The target is the Clp protease of Methylocapsa palsarum, or possibly one domain of it. Its binding site is a largely hydrophobic patch of strands, bordered by loops that carry aromatic and charged side chains.

Target sequence: MNFRIVPASGSFGCLFGCGPAIEADGEITDSTPDEFSAFMRANAATRRARPIVFIDSQGGKIAAGMALGRLFRKAGVTTIVARAAPGAFELNPATCYSACVYALMGGAIRIALYQSRIAIHRMFAYDGGSRRFDNGKMASWVKRYASLMGVSPDLVAAAENGTDAIQMLSPIEIVKWRLARIEDSAR

Starting design, a 66-residue minibinder: MIYLFFFLKDKKSGRQFLLYVVIDPEDEDEVVAEIRRIVKENKGDAEKALKEAIKYLEEFRKKKEQ

Predicted structure:
Amino acid sequence: MNFRIVPASGSFGCLFGCGPAIEADGEITDSTPDEFSAFMRANAATRRARPIVFIDSQGGKIAAGMALGRLFRKAGVTTIVARAAPGAFELNPATCYSACVYALMGGAIRIALYQSRIAIHRMFAYDGGSRRFDNGKMASWVKRYASLMGVSPDLVAAAENGTDAIQMLSPIEIVKWRLARIEDSAR
Amino acid sequence: MIYLFFFLKDKKSGRQFLLYVVIDPEDEDEVVAEIRRIVKENKGDAEKALKEAIKYLEEFRKKKEQ
């Protein structure tokens, strides 16, 4: 996953008192949690106030997603499923799939644009180079994580009771399961 | 201190904007009420609402620093 300070228009959307805005995009790998920690150390401004993370990811390793989410919680991150657009204060919709959802959960405040795409699937592990879907052990671990982060474990249960295909979450489900706020106007 | 997030969507273009500030909790109701008024008065022109909201918030900050 790539981490960068939001491009040089100065304070993205913030007029005063805010932490820096960070863009986080790409695949969540086993190295992603350490890469985030190194990014935070390299950017002293991220420690003066609670940072905002704009996240856009197709997913990756679920355990790494949860580890990243714990680092977001420790740093007091606001997670927003959006990406910066070229215009001043402007946002575009983004994607948060699979392991990204578990990183998102770690935000102290969690927000998604109405048109952002959020999705999950049944959990799996590799066994001799083949995918094997979870038999309930990983689901139990991830449900405890979700509950700790203030997210309904029913989100995880729905993912485990679904098909092998990716499951798009509706705005109603996102709010019902306390995954994020969906806002048409700011608040 | 609290974060206030204002998401604005332009009715014509569909372009979306985020304006946010950190303020004292005691000022929340005043600031939210004025930003909502600005958005309502501009009738879906998000760029115009954004400019007016920025002007209001800069004036608000200066007043608090006195």

The structures and binding effects described here, however plausible, are computed rather than measured. Each trial alters the best design so far, called the parent.

The first trial changes the binder's arginine 15 to lysine. Arg15, on the second strand, lies against the target's Glu90 and forms a salt bridge with it. Which is predicted to bind more tightly, variant or parent?

Neither; they look equivalent, and the parent stays. Lys15 still touches Glu90 but lacks the salt bridge, which suggests that the bridge itself is dispensable.

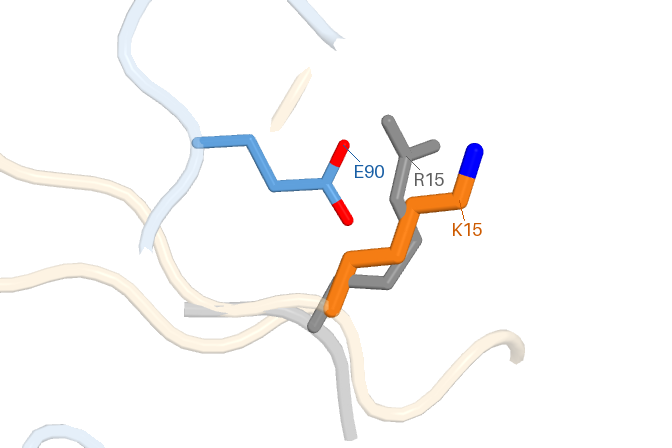
Binder arginine 15 to lysine beside target Glu90, with the old side chain in gray, the new one in orange and the target in blue. Dashes in these pictures mark polar contacts in a single prediction; only those that persist from model to model count as bonds in the text.

Now the same partner of target Glu90 is changed another way, arginine 15 to serine. Is this predicted to strengthen or weaken binding?

To weaken it greatly, so Arg15 remains. The variant cannot be placed reliably on the target. Since lysine is tolerated, the position probably needs length, positive charge or both.

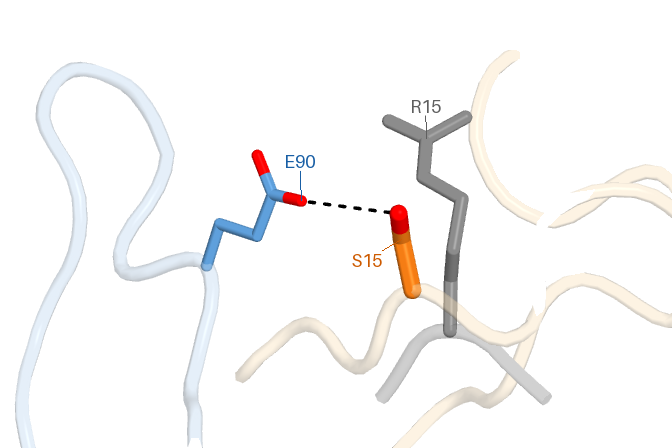
Binder arginine 15 to serine, beside target Glu90.

On the binder's first strand, Lys9 only grazes the target's Gln115 and Asp184. Does changing lysine 9 to arginine improve predicted binding?

No, it is roughly neutral and is not kept. Arg9 grazes the same residues, while binder Glu58 gains a contact with target Leu15. Exchanging positive side chains at the rim seems to matter little.

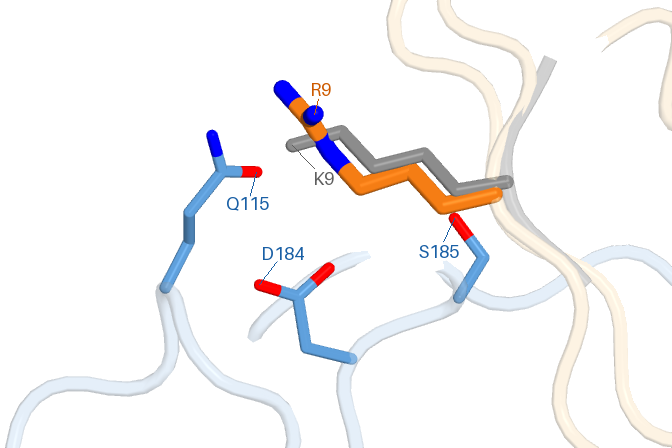
Binder lysine 9 to arginine, near target Gln115, Asp184 and Ser185.

The next trial combines glutamine 16 to isoleucine, tyrosine 20 to proline and arginine 61 to phenylalanine. Gln16 makes a backbone hydrogen bond with target Leu91, and Arg61 touches target Phe16. Tyr20 rests on target Phe12, Gly13, Cys14, Cys18 and Ile52, with backbone bonds to Gly13 and Leu15. Would ordering this variant be expected to give a better binder?

Yes, and it becomes the parent. Ile16 keeps the backbone bond and adds contact with target Leu113. Pro20 retains target Phe12, Cys18 and Ile52 but loses its backbone bonds, and binder Tyr3 loses a hydrogen bond to target Arg50. Phe61 sits on target Phe16, now joined by binder Leu19 and Ile54, as contact with target Leu15 recedes. Better hydrophobic packing may outweigh the lost bonds, though no single substitution can be credited.

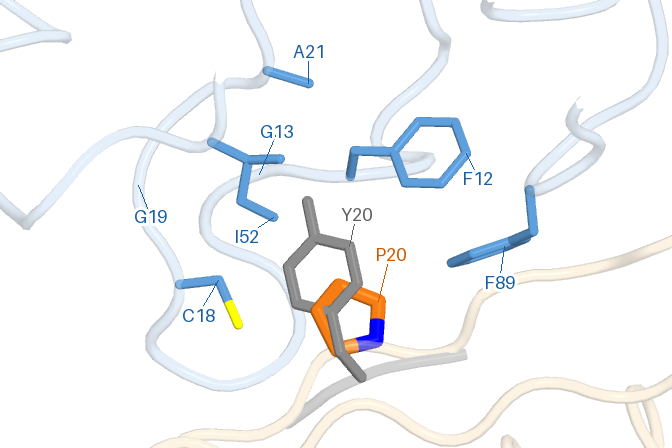
Binder tyrosine 20 to proline, among target residues including Phe12, Gly13, Cys18 and Ile52.

Take arginine 15 to lysine, leucine 18 to phenylalanine and leucine 57 to glutamine together. Arg15 pairs with target Glu90, Leu18 nestles among target Phe12, Phe54 and Leu91, and Leu57 touches target Phe16. Do these substitutions hurt predicted binding?

Yes, and they are dropped. Lys15 lacks the salt bridge, Phe18 trades target Phe12 for Ile52 and Ile80, and Gln57 merely brushes target Leu15. Binder Leu19 leaves target Phe16 and Phe89, and binder Val22 loses its backbone bond to Phe16. Lys15 was neutral alone, so added bulk at 18 or polarity at 57 is the likelier cause.

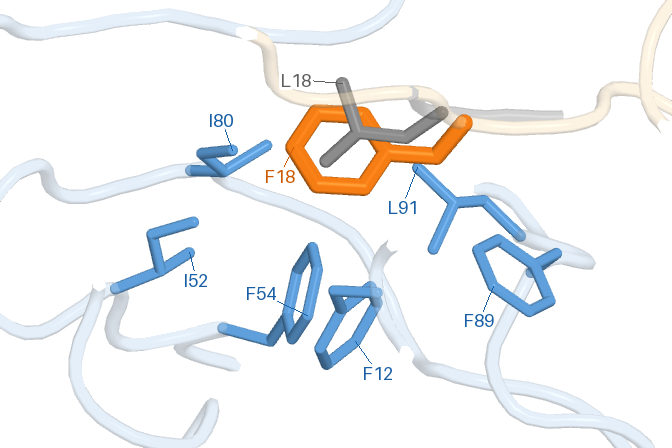
Binder leucine 18 to phenylalanine, with target Phe12, Ile52, Phe54, Ile80, Phe89 and Leu91.

Another trial joins arginine 15 to lysine with phenylalanine 17 to valine and proline 20 to phenylalanine. Arg15 and Phe17 both touch target Glu90, Phe17 also meets target Phe89, and Pro20 lies on target Phe12, Cys18 and Ile52. Is the variant or the parent the tighter predicted binder?

The parent, by a wide margin, and it stays. No dependable bound structure emerges, so contacts cannot explain the result. Losing the ring at 17 or adding one at 20 could be responsible.

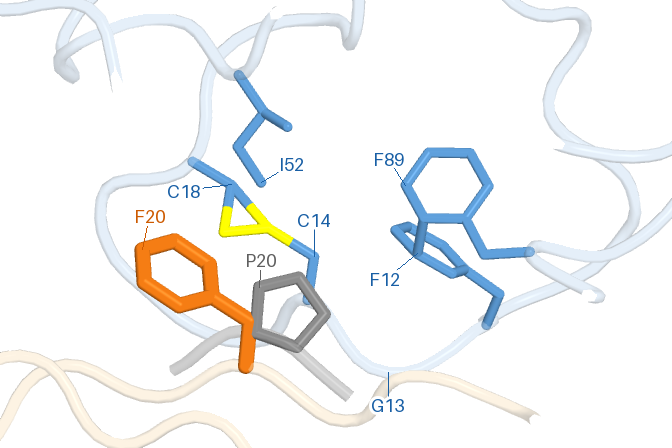
Binder proline 20 to phenylalanine, among target residues including Phe12, Cys18 and Ile52.

The binder's Phe5 covers the target's Ile52, Thr78, Ile109 and Ile111. Is phenylalanine 5 to tryptophan expected to tighten or loosen binding?

To loosen it, so the parent stands. Trp5 keeps these contacts except Ile52, and binder Pro20 parts from target Phe12. The larger ring may fit awkwardly against the target's strands.

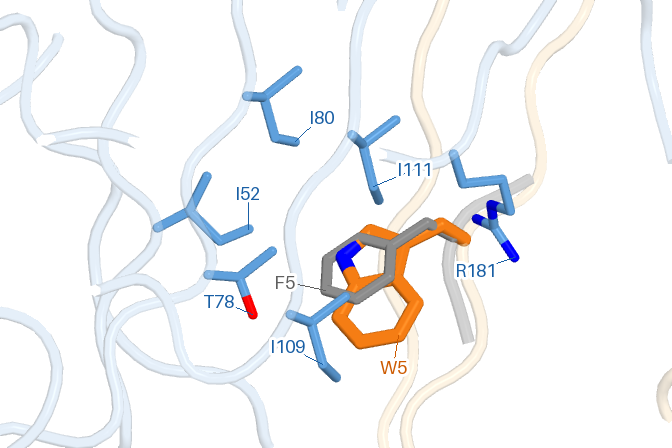
Binder phenylalanine 5 to tryptophan, facing target Ile52, Thr78, Ile80, Ile109, Ile111 and Arg181.

Consider tyrosine 3 to proline, phenylalanine 5 to histidine and glutamate 58 to isoleucine. Tyr3 touches target Arg50, Phe5 covers the patch just described, and Glu58 lies against target Phe16. Does the combination improve modelled binding?

Yes, and it is carried forward. Pro3 still touches Arg50, His5 meets target Thr78, Ile109 and Ile111, and Ile58 rests on Phe16. Contact with target Ile52 is evidently not required at position 5. Isoleucine plausibly suits an aromatic neighbour better than glutamate does, and histidine offers threonine a compact polar ring, but their contributions cannot be separated from proline's.

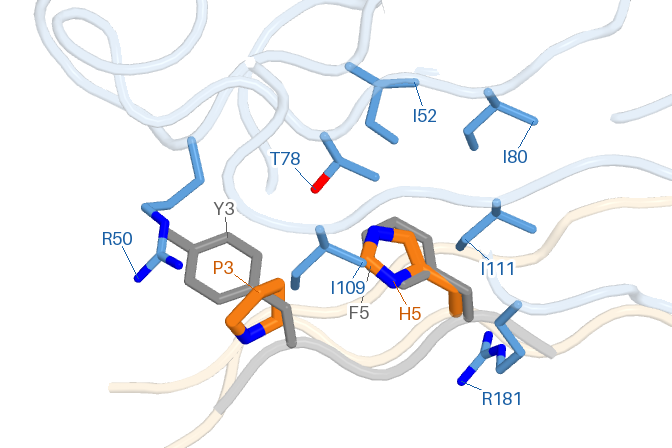
Binder phenylalanine 5 to histidine and tyrosine 3 to proline, near target residues including Arg50, Thr78, Ile109 and Ile111.

Next come leucine 8 to lysine, phenylalanine 17 to leucine and leucine 19 to phenylalanine. Leu8 has no consistent target contact, Phe17 meets target Phe89 and Glu90, and Leu19 touches target Phe16 and Phe89. Would this variant be a better one to order, going by the prediction?

No, a far worse one, and it is set aside. Its placement on the target is uncertain. Loss of Phe17 is again a suspect, although a new charge at 8 or crowding at 19 could also matter.

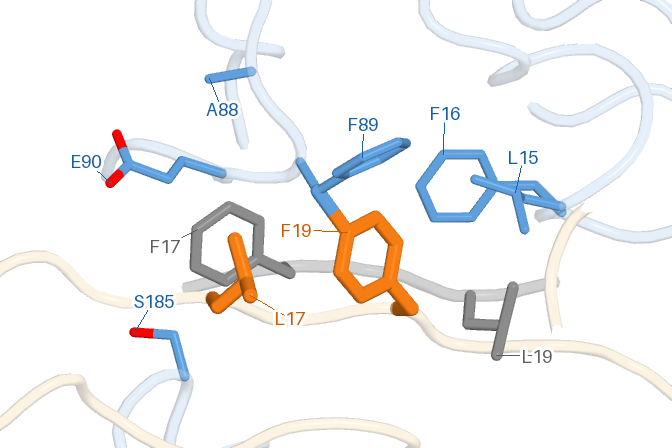
Binder phenylalanine 17 to leucine and leucine 19 to phenylalanine, near target residues including Phe16, Phe89 and Glu90.

This trial makes phenylalanine 7 to tyrosine, phenylalanine 17 to histidine and leucine 18 to alanine. Phe7 touches target Leu91, Ile111, Leu113 and Glu183; Phe17 lies on target Phe89 and Glu90; Leu18 contacts target Phe12, Phe54 and Leu91. Does computed binding suffer?

Yes, severely, and the parent is retained. There is no trustworthy complex to inspect. Each substitution adds polarity or removes hydrophobic bulk, so any of them might undermine the packing.

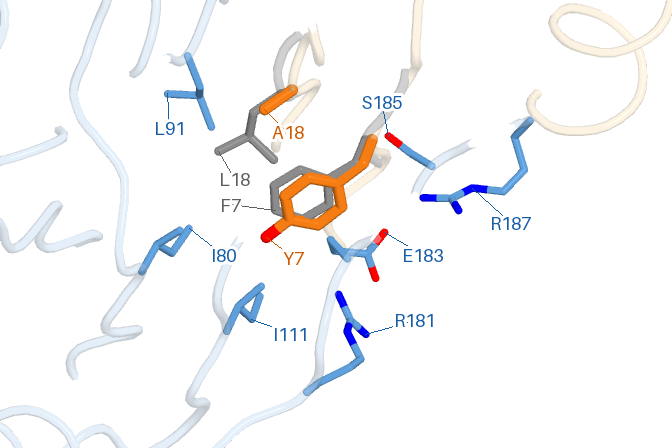
Binder phenylalanine 7 to tyrosine and leucine 18 to alanine, overlaid on the parent's pose, with target residues including Leu91, Ile111 and Glu183.

Now take phenylalanine 17 to asparagine, leucine 18 to methionine and phenylalanine 61 to leucine. Phe17 and Leu18 have the contacts just given, and Phe61 leans on target Phe16. Which is modelled to bind more tightly, this variant or the parent?

The parent, by far, so nothing changes. The variant finds no convincing position on the target. Removing aromatic rings beside target Phe89 and Phe16 is a plausible cause, though the more flexible methionine may contribute.

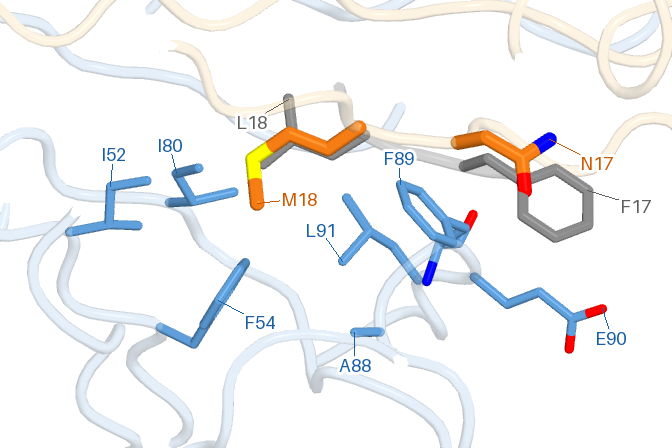
Binder leucine 18 to methionine and phenylalanine 17 to asparagine, with target residues including Phe54, Phe89, Glu90 and Leu91.

Another set is histidine 5 to methionine, lysine 9 to arginine and leucine 57 to tryptophan. His5 touches target Thr78, Ile109 and Ile111, Lys9 now reaches target Ser185, and Leu57 meets target Phe16. Is binding predicted to grow stronger or weaker?

Weaker, and the set is discarded. Met5 exchanges target Ile109 for Ile52, and Arg9 only skims the target. Trp57 holds Phe16, but binder Ile58 loses it, and binder Leu19 loses target Phe89. Tryptophan may crowd its neighbours, though the trial does not isolate it.

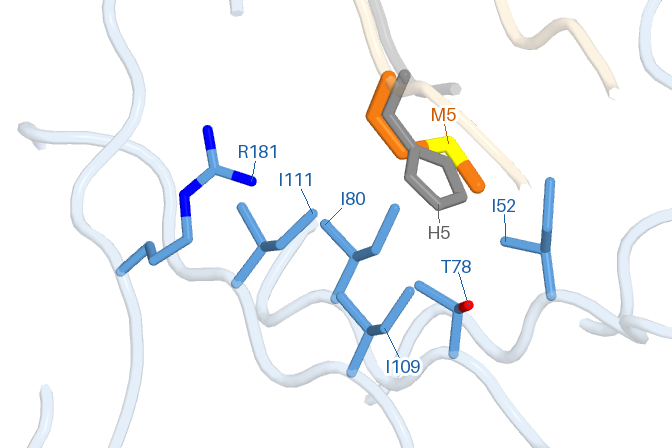
Binder histidine 5 to methionine, facing target residues including Ile52, Thr78, Ile109 and Ile111.

The binder's Val21 also touches target Phe16. Does valine 21 to alanine improve predicted binding?

No, it is about neutral, and valine stays. Ala21 scarcely reaches target Phe16 and Cys18, while binder Val22 picks up target Arg50. Other binder side chains probably cover Phe16 well enough.

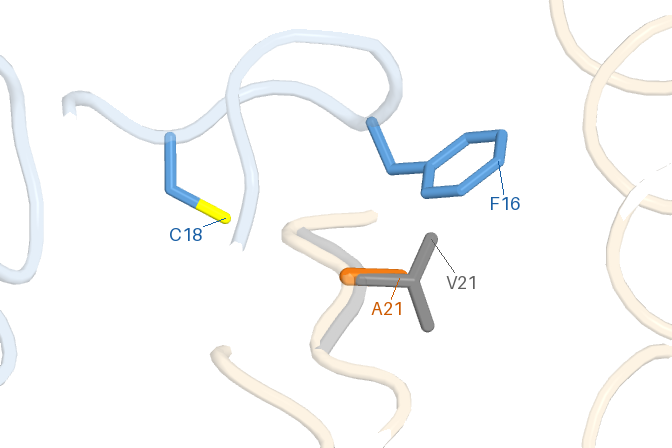
Binder valine 21 to alanine, beside target Phe16 and Cys18.

Consider phenylalanine 7 to tyrosine, leucine 8 to arginine and phenylalanine 17 to leucine. Phe7 sits among target Leu91, Ile111, Leu113 and Glu183, Leu8 makes no lasting contact, and Phe17 touches target Phe89 and Glu90. Would ordering this variant be expected to yield a better binder?

No, a much worse one, and the parent remains. The binding arrangement is too uncertain to interpret. Replacing Phe17 once more accompanies a large loss, but the hydroxyl at 7 and the charge at 8 cannot be ruled out.

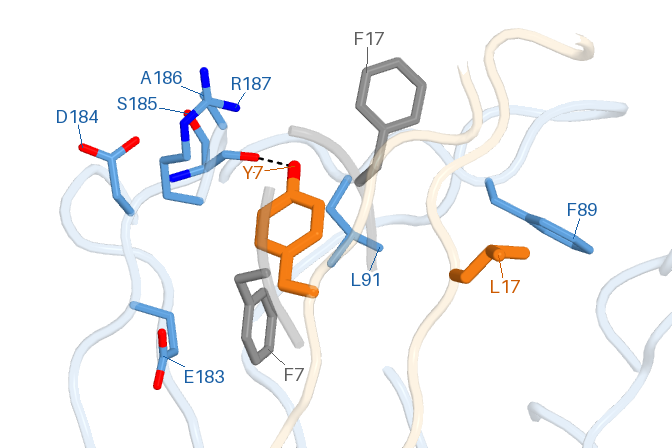
Binder phenylalanine 7 to tyrosine and phenylalanine 17 to leucine, with target residues including Phe89, Leu91 and Glu183.

The next trial combines valine 21 to tyrosine, valine 39 to tyrosine and isoleucine 54 to tryptophan. Val21 touches target Phe16, Ile54 touches target Phe16 and Phe89, and Val39, on the first helix, has no regular target partner. Does this hurt modelled binding?

Yes, greatly, and it is not kept. Tyr21 only brushes target Cys18, Tyr39 reaches target Ala186, and Trp54 shifts to target Ser11 and Leu15. Binder Leu18 loses target Phe12, and binder Leu19 loses target Phe16 and Phe89. The bulky rings likely disrupt packing around these phenylalanines.

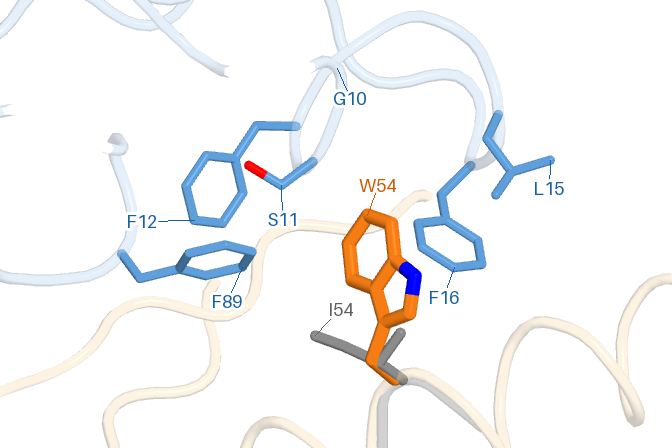
Binder isoleucine 54 to tryptophan, near target residues including Ser11, Leu15, Phe16 and Phe89.

The binder's Leu8 has no persistent contact with the target. Is leucine 8 to phenylalanine predicted to strengthen or weaken binding?

To strengthen it, and the variant becomes the parent. Phe8 has no persistent target contact either, while binder Phe7 loses target Leu91 and binder Ile54 loses target Phe16. The contacts do not explain the gain; better packing within the binder is one possibility.

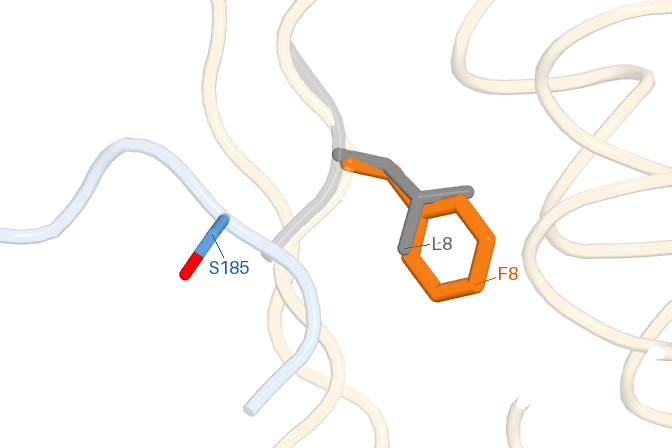
Binder leucine 8 to phenylalanine, with target Ser185.

This variant is the overall best, with a confidently modelled interface and far better predicted binding than the start. It carries the new residues Pro3, His5, Phe8, Ile16, Pro20, Ile58 and Phe61.

Final design: MIPLHFFFKDKKSGRIFLLPVVIDPEDEDEVVAEIRRIVKENKGDAEKALKEAIKYLIEFFKKKEQ

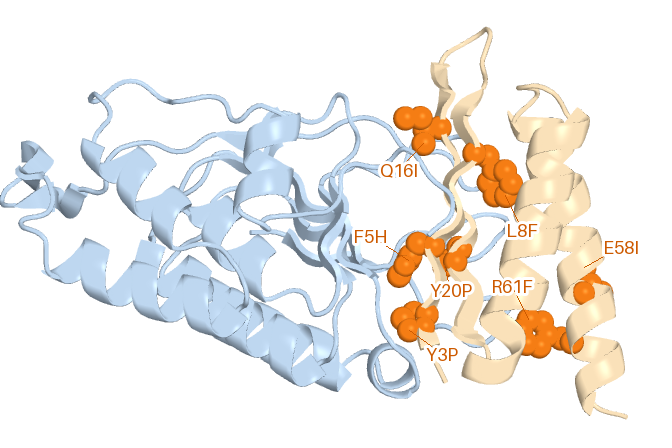
The whole final complex, with the target in pale blue, the binder in pale orange and side chains that differ from the start as orange spheres.

The predictions favor a binder whose second strand makes backbone hydrogen bonds from positions 16, 18 and 22 to the target's Leu91, Phe89 and Phe16. Along that strand they favor a long positive side chain at 15 beside target Glu90, phenylalanine at 17 against target Phe89, and moderately sized nonpolar residues at 16 and 18 to 20. Every variant lacking Phe17 is predicted to bind far worse, although none changes it alone.

On the binder's first strand, they favor proline at 3, phenylalanine at 7 against target Ile111 and Leu113, and a compact ring at 5, where histidine hydrogen-bonds to target Thr78 in the final model. Phenylalanine at 8 is the only gain traced to a single substitution. On the second helix, they favor hydrophobic side chains at 50 and 54 against target Phe89, and at 57, 58 and 61 around target Phe16.

Arginine at binder position 9 and alanine at 21 appear tolerated. The predictions disfavor serine at 15 and tryptophan at 5 and, less certainly because the substitutions come in groups, positive charge at 8, tyrosine at 7, and larger rings or polar replacements among the binder residues that cover the target's phenylalanines.